Scientist: The target is a bacterial OmpH family outer membrane protein: MRKALVGLAVLGLLLTQNSCTRLKEVWEQPAKEIEKLQKENQKLEKEVTDLRNRLAQSEAEGVVNKVLVSLYDLRHALEKYALENNGTYPTATNINDLQTRLRKYLPENFEVEAVYLERIRSQSKGYIMIASVKGREIVVSNLL

The starting design is a 63-residue minibinder: MSPLTRAERIAVRHLKRDLRRGRPREEIQRALELIAAMRGDEPPPEFESAEEMDRYMDALLDA

Predicted complex (target, then binder):
Amino acid sequence: MRKALVGLAVLGLLLTQNSCTRLKEVWEQPAKEIEKLQKENQKLEKEVTDLRNRLAQSEAEGVVNKVLVSLYDLRHALEKYALENNGTYPTATNINDLQTRLRKYLPENFEVEAVYLERIRSQSKGYIMIASVKGREIVVSNLL
Amino acid sequence: MSPLTRAERIAVRHLKRDLRRGRPREEIQRALELIAAMRGDEPPPEFESAEEMDRYMDALLDA
Repeated sequence: MRKALVGLAVLGLLLTQNSCTRLKEVWEQPAKEIEKLQKENQKLEKEVTDLRNRLAQSEAEGVVNKVLVSLYDLRHALEKYALENNGTYPTATNINDLQTRLRKYLPENFEVEAVYLERIRSQSKGYIMIASVKGREIVVSNLL
Repeated sequence: MSPLTRAERIAVRHLKRDLRRGRPREEIQRALELIAAMRGDEPPPEFESAEEMDRYMDALLDA
């Protein structure tokens, strides 16, 4: 009986000392883990920022590519028009007029924003289209 | 008398190269007329020589 009570008291004291040591280790482990997680969060925030920048660039390239496809649809329609009109191209001074004249040769879902194609001219002997999109300029002409 | 845009300058430089490489002057004449029409400028004169055409293109690029 008394030896068992002393054993419990010693064990309790050892557990208390071990608890203080474990508490210091437990406190140091969370602080070290918090620092690690903070560094990982900073790295992840940088990665998210980099991914957002790359996505914005990819979206800009997507807009440029859509305008490029539209220009080649217009070129293809212009050449089909010329085949049916004795080698002559339609007269047009803006993109809306050009689309109207080429309507039957363009895809049904064809569209292009006029702000990207403000510099166009088509007339009997040739055409020039200059697209300005996302800081890039694209020239399509049968005479260049 | 508006300055050429960057794309228009590239087009004119391309035509100068074409002239040096022997592209028929008539074709270059039509291209310069189209560029002037697109810009709303007076059409170029009918050039009588390659030298006259080249000077016109140089004047466009230097403006």

Where do they meet?

Colleague: Binder helices 1 and 2 lie against the target's strands and the loop ending in L143 and L144. On helix 1, A7 meets target I130 and E137, E8 forms a salt bridge with target R119, and A11, H14 and L15 contact target L144. On helix 2, L34, A37 and M38 lie around target R121. These structures and all the binding effects are predictions; none of the binders has been made or assayed.

Scientist: Is the binder with R23→V weaker or stronger?

Colleague: Much weaker, by prediction. Binder R23 reaches from a loop to hydrogen-bond with the backbone of target L143. A valine side chain cannot do that, which may be why this candidate has no reliable docking.

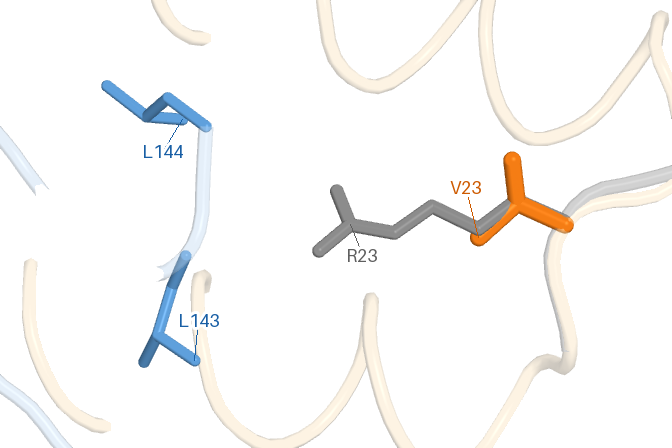
R23→V overlaid on the earlier pose, with the old side chain gray, the new one orange, and target L143 and L144 blue. In every panel, a dashed line is a polar contact in that particular model; a bond that most other predictions lack is treated as absent in the text.

Scientist: What happens to predicted affinity with H14→Q/A31→Q/S49→T?

Colleague: It falls sharply. Binder H14 contacts target L144, A31 on helix 2 contacts target L143, and loop residue S49 has no steady partner. The candidate's placement is uncertain, and no single change can be blamed.

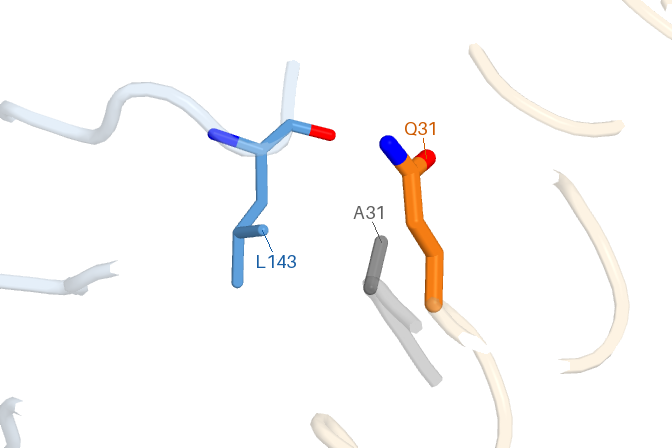
A31→Q beside target L143.

Scientist: Does A31→Q/M38→A leave affinity intact?

Colleague: No, predicted affinity drops steeply, with no dependable binding geometry. One change adds bulk beside target L143, while the other trims a side chain spanning target R119, I120, R121, I128 and I130. This candidate cannot separate their effects.

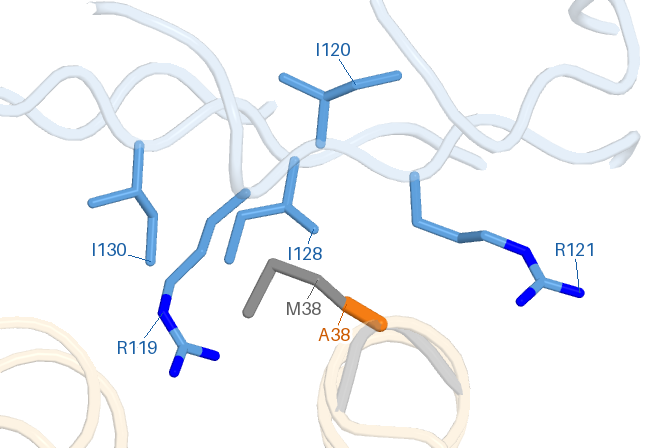
M38→A overlaid on the earlier pose, with target R119, I128 and I130.

Scientist: Weaker or stronger with A31→Q alone?

Colleague: Far weaker in the prediction, and again without a trustworthy placement. Glutamine may not fit where alanine sits against target L143. This change could by itself account for the previous two results.

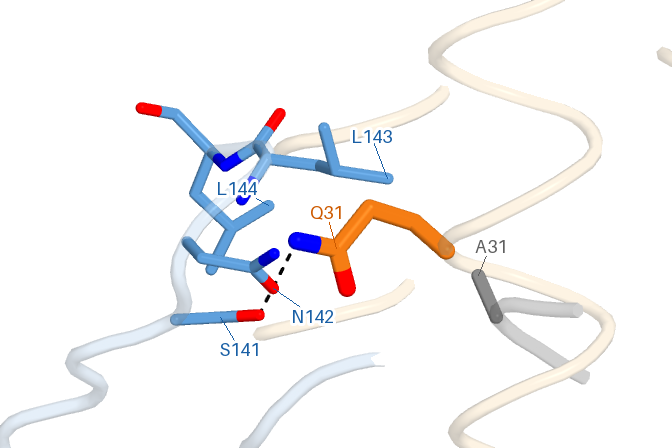
A31→Q near target S141 through L144.

Scientist: How does predicted affinity respond to E8→A/L34→M?

Colleague: It plunges, and the docking becomes uncertain. Alanine cannot keep the salt bridge to target R119, and flexible methionine replaces a branched leucine nestled among target R121, Q123, G126, Y127, I128 and L143. Either could matter.

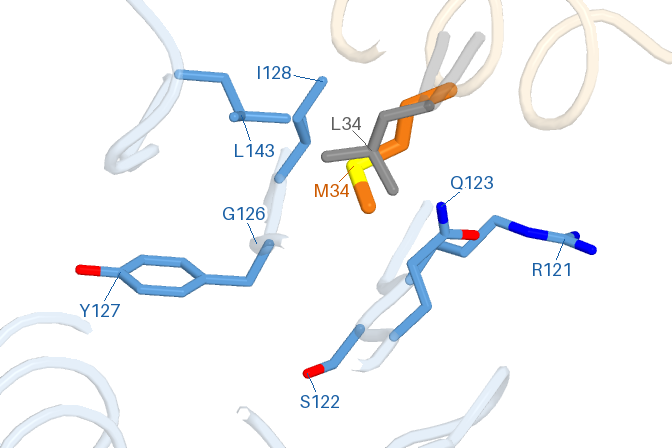
L34→M among target R121, Q123, Y127, I128 and L143.

Scientist: Does affinity survive L34→K?

Colleague: No, computed affinity drops heavily, and no convincing complex emerges. Lysine probably suits leucine's pocket poorly, bringing a positive charge near target R121 and the nonpolar I128 and L143.

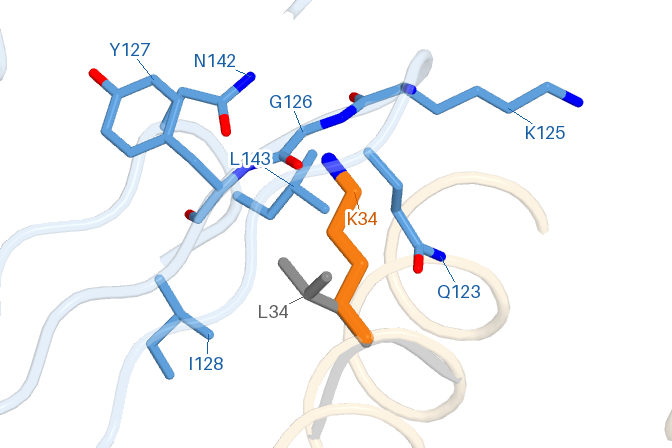
L34→K overlaid on the earlier pose, with target Y127, I128 and L143.

Scientist: Weaker or stronger with H14→Q/R30→N?

Colleague: Stronger, as predicted, so this becomes the incumbent, the design that further changes build on. Binder Q14 gives up the contact with target L144. On helix 2, R30 lies against target K125, whereas N30 only grazes K125 and L143. Removing a positive charge beside lysine may help, though neither change is isolated.

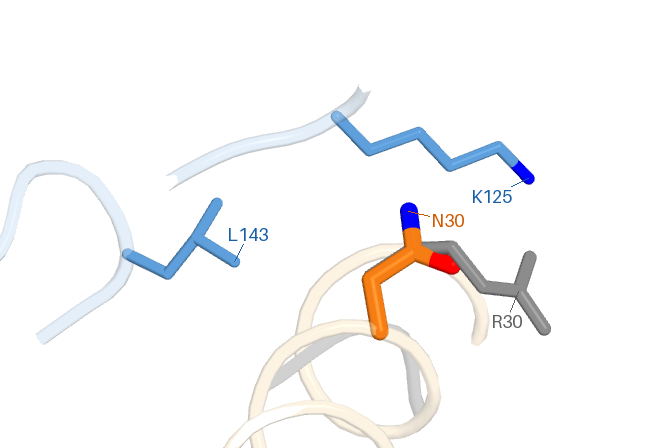
R30→N beside target K125 and L143.

Scientist: What does A31→Q do to this incumbent's predicted affinity?

Colleague: It falls. Binder Q31 keeps the target L143 contact and adds hydrogen bonds to target S141 and N142. However, binder R23 loses its backbone hydrogen bond, A11 leaves target L144, and L34 leaves target I128. Those losses seem to outweigh the new bonds.

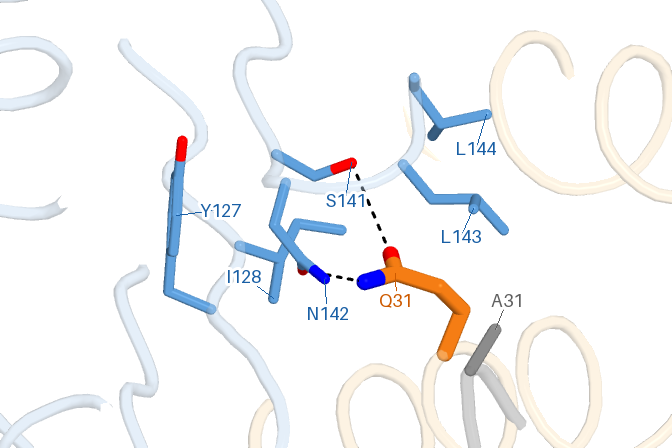
A31→Q with target I128, S141, N142 and L143.

Scientist: Is affinity intact after T5→E/A7→M/L15→I?

Colleague: No, modelled affinity drops. Binder loop position 5 loses target R119. M7 reaches target V139 but lacks alanine's backbone hydrogen bond to E137, while I15 keeps target L144. Gains elsewhere, including a salt bridge from binder R6 to target E137, apparently fail to compensate.

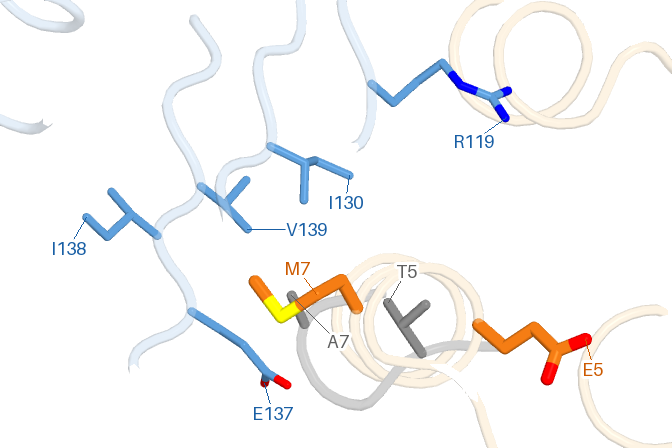
A7→M and T5→E with target R119, I130, E137 and V139.

Scientist: Weaker or stronger with A31→Q/E42→A?

Colleague: Predicted to be weaker. Binder loop position 42 has no steady target contact either way. Q31 again bonds to target S141 and N142, with the same losses at binder A11, R23 and L34.

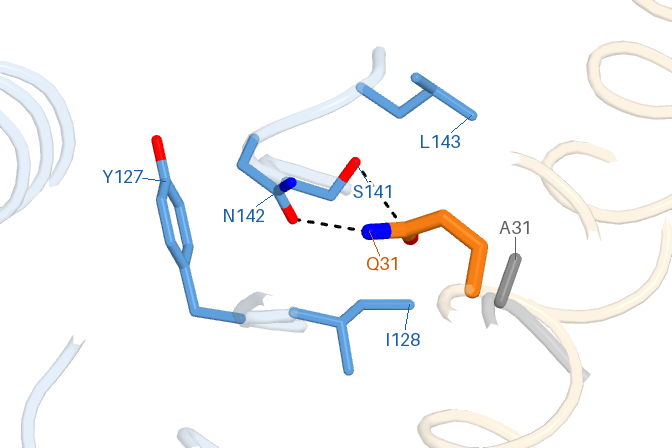
A31→Q facing target S141, N142 and L143.

Scientist: How does predicted affinity move with A31→Q/I35→L?

Colleague: Downward. Binder I35 on helix 2 brushes target I128, and leucine loses even that. Q31 makes its hydrogen bonds, but the losses at binder A11, R23 and L34 recur.

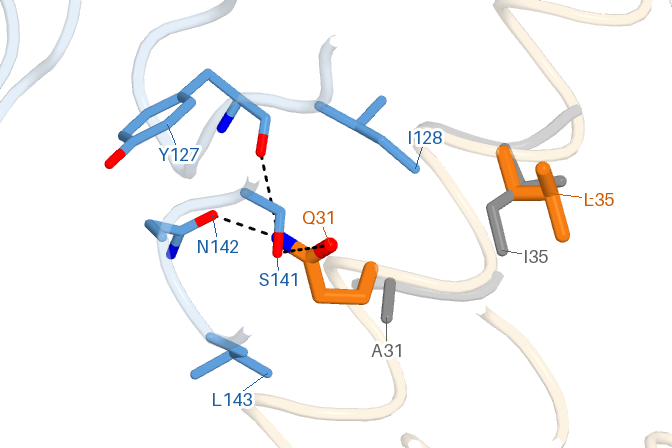
A31→Q and I35→L with target I128, S141, N142 and L143.

Scientist: Does E46→R leave affinity intact?

Colleague: Yes, predicted affinity is about the same. Neither side chain at this binder loop position steadily engages the target, which probably explains why reversing the charge matters so little. The incumbent stays.

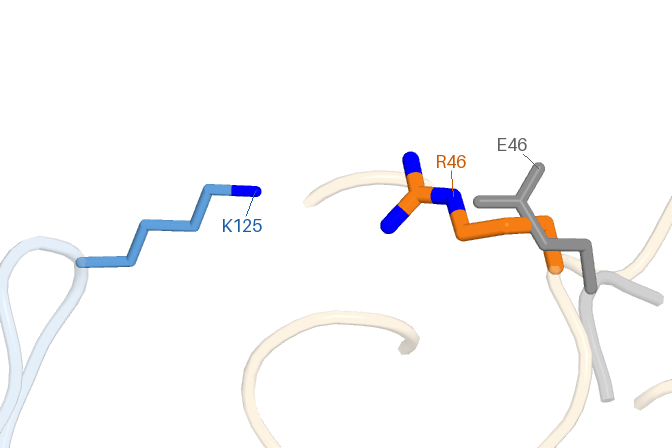
E46→R shown with target K125.

Scientist: Weaker or stronger with T5→Q/N30→E/L34→S?

Colleague: Much weaker by prediction, with no settled placement. The first two changes alter binder residues near target R119 and K125. Small, polar serine is unlikely to fill leucine's pocket, making it a plausible but unproven cause.

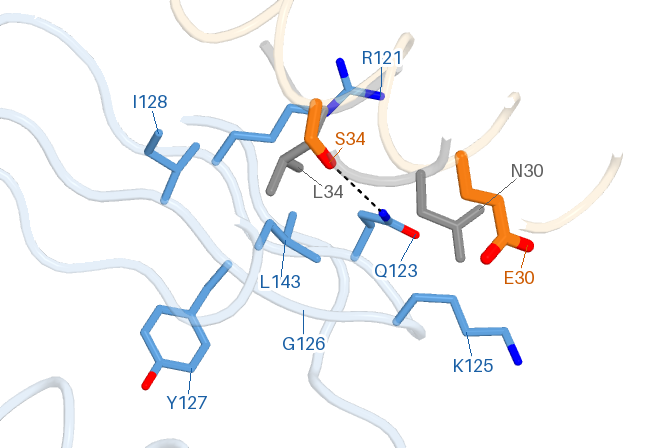
L34→S and N30→E with target R121, K125, I128 and L143.

Scientist: Describe the predicted effect of E8→A/A11→V/A37→G.

Colleague: Expected affinity falls a long way, and the docking is unreliable. In the incumbent, E8 only skims target R119 and I130, A11 meets target L144, and A37 rests against target R121 with a backbone hydrogen bond. Valine and glycine both favor helices less than alanine does, which may contribute.

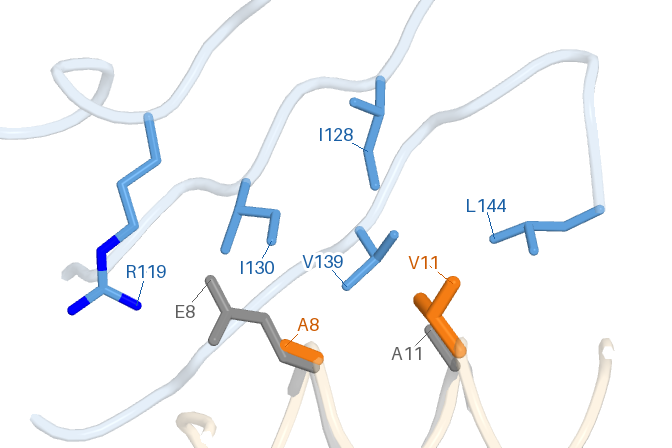
A11→V and E8→A with target R119, I130, V139 and L144.

Scientist: Is affinity preserved with A7→F?

Colleague: No, predicted affinity drops. The ring keeps target I130 and reaches V139 and L144, but the E137 contact and backbone hydrogen bond disappear. As with methionine, extra bulk may hold this part of helix 1 away from target E137.

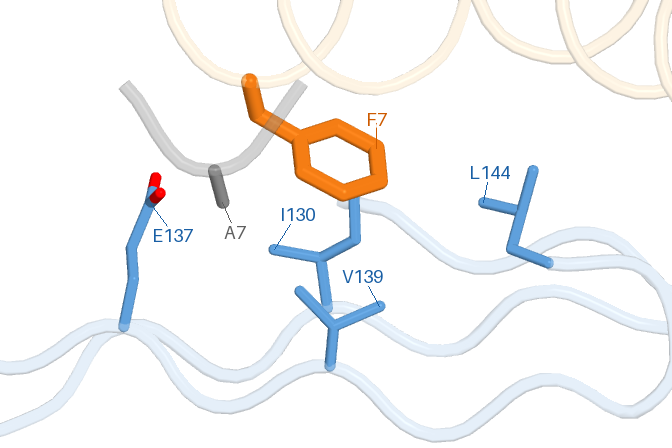
A7→F among target I130, E137, V139 and L144.

Scientist: Weaker or stronger with M38→A alone?

Colleague: Far stronger in the prediction, and it becomes the incumbent. Of methionine's broad contacts, alanine keeps only target R119. Binder T5 now touches and hydrogen-bonds to target E118, although binder E8 also approaches that like charge. Perhaps the smaller residue lets the binder settle better; the contacts alone don't explain so large a gain.

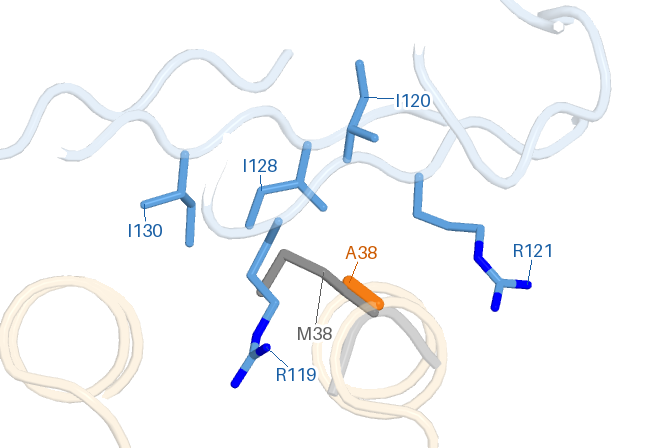
M38→A with target R119, I120, R121, I128 and I130.

Scientist: What becomes of predicted affinity with L34→M/R39→Q?

Colleague: It falls greatly. Binder M34 stays in the pocket but loses target Y127. On helix 2, Q39 relieves a like-charge pairing with target R119 but gives up most of arginine's contact there. The bond from binder T5 to target E118 also goes. Either change could be responsible.

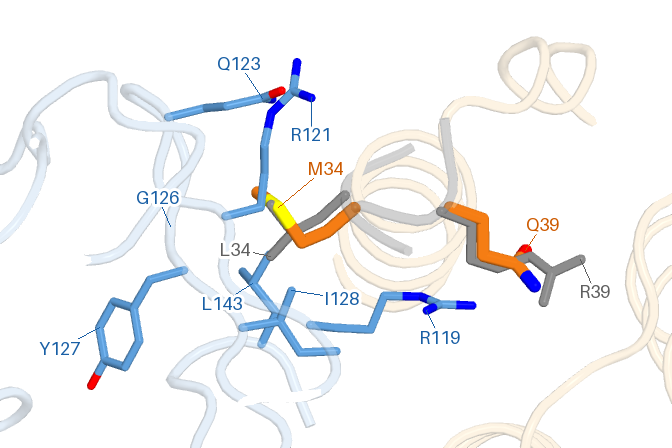
L34→M and R39→Q with target R119, R121, Y127 and I128.

Scientist: Does D18→L/R23→V/A31→Q leave affinity where it is?

Colleague: No, predicted affinity actually increases, giving a new incumbent. On helix 1, D18 has no steady partner, whereas L18 lies against target L143. Binder V23 only grazes L143, without arginine's hydrogen bond, and Q31 bonds to target S141 and N142. Binder R6 and I10 gain contact with target E137 as A7 loses its bond there.

R23→V and A31→Q each hurt earlier designs alone. Possibly leucine's nonpolar contact and glutamine's bonds together replace arginine's hold on the target's end, but no candidate isolates D18→L.

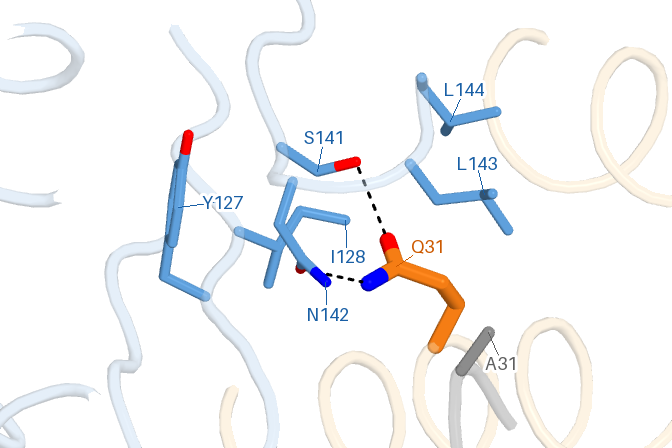
A31→Q with target S141, N142, L143 and L144.

Scientist: Weaker or stronger with Q31→R/R39→W?

Colleague: Much weaker, computationally, with no credible placement. A longer, charged arginine may not reproduce glutamine's bonds to target S141 and N142, and tryptophan may crowd target R119. Their shares are unknown.

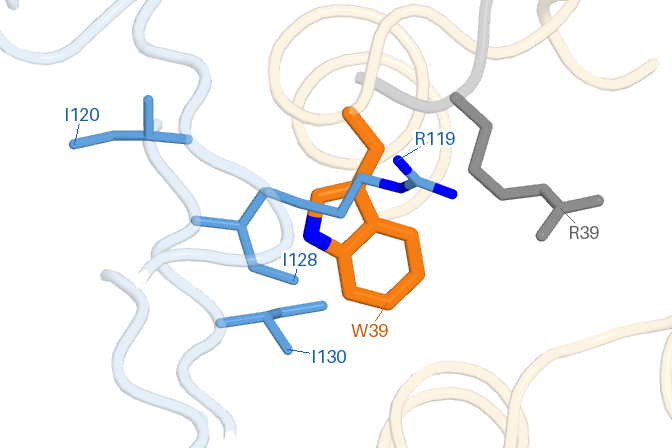
R39→W overlaid on the earlier pose, with target R119, I120, I128 and I130.

Scientist: Which design comes out best overall?

Colleague: The one carrying H14→Q/D18→L/R23→V/R30→N/A31→Q/M38→A. Its interface is confidently modelled, and it is predicted to bind far better than the start: MSPLTRAERIAVRQLKRLLRRGVPREEIQNQLELIAAARGDEPPPEFESAEEMDRYMDALLDA

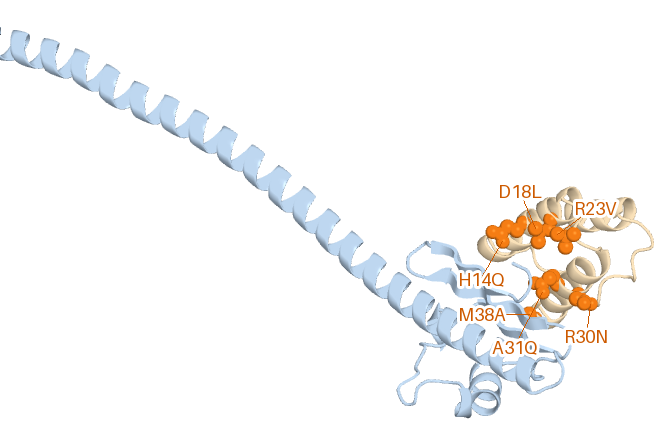
The whole final complex, with the target pale blue, the binder pale orange, and side chains that differ from the start as orange spheres.

Scientist: So what does this target want from a binder?

Colleague: On helix 2, the predictions favor leucine at 34, against target R121, Q123 and G126 through I128; every candidate replacing it fares far worse. They favor alanine over methionine at 38, the clearest single gain. The best design also keeps A37 against target R121 and R39 against target R119, with neutral N30 beside target K125.

Around target L143, they favor a combination: nonpolar L18, short V23, and Q31 hydrogen-bonding to target S141 and N142. At the binder's other end of the site, they favor small A7 and A11 among polar partners, with T5 bonding to target E118, R6 pairing with target E137, and E8 with target R119.

They disfavor bulk at binder position 7, lysine at 34, and either V23 or Q31 introduced alone. Extra contacts need not improve predicted binding, so judge each side chain together with its neighbors.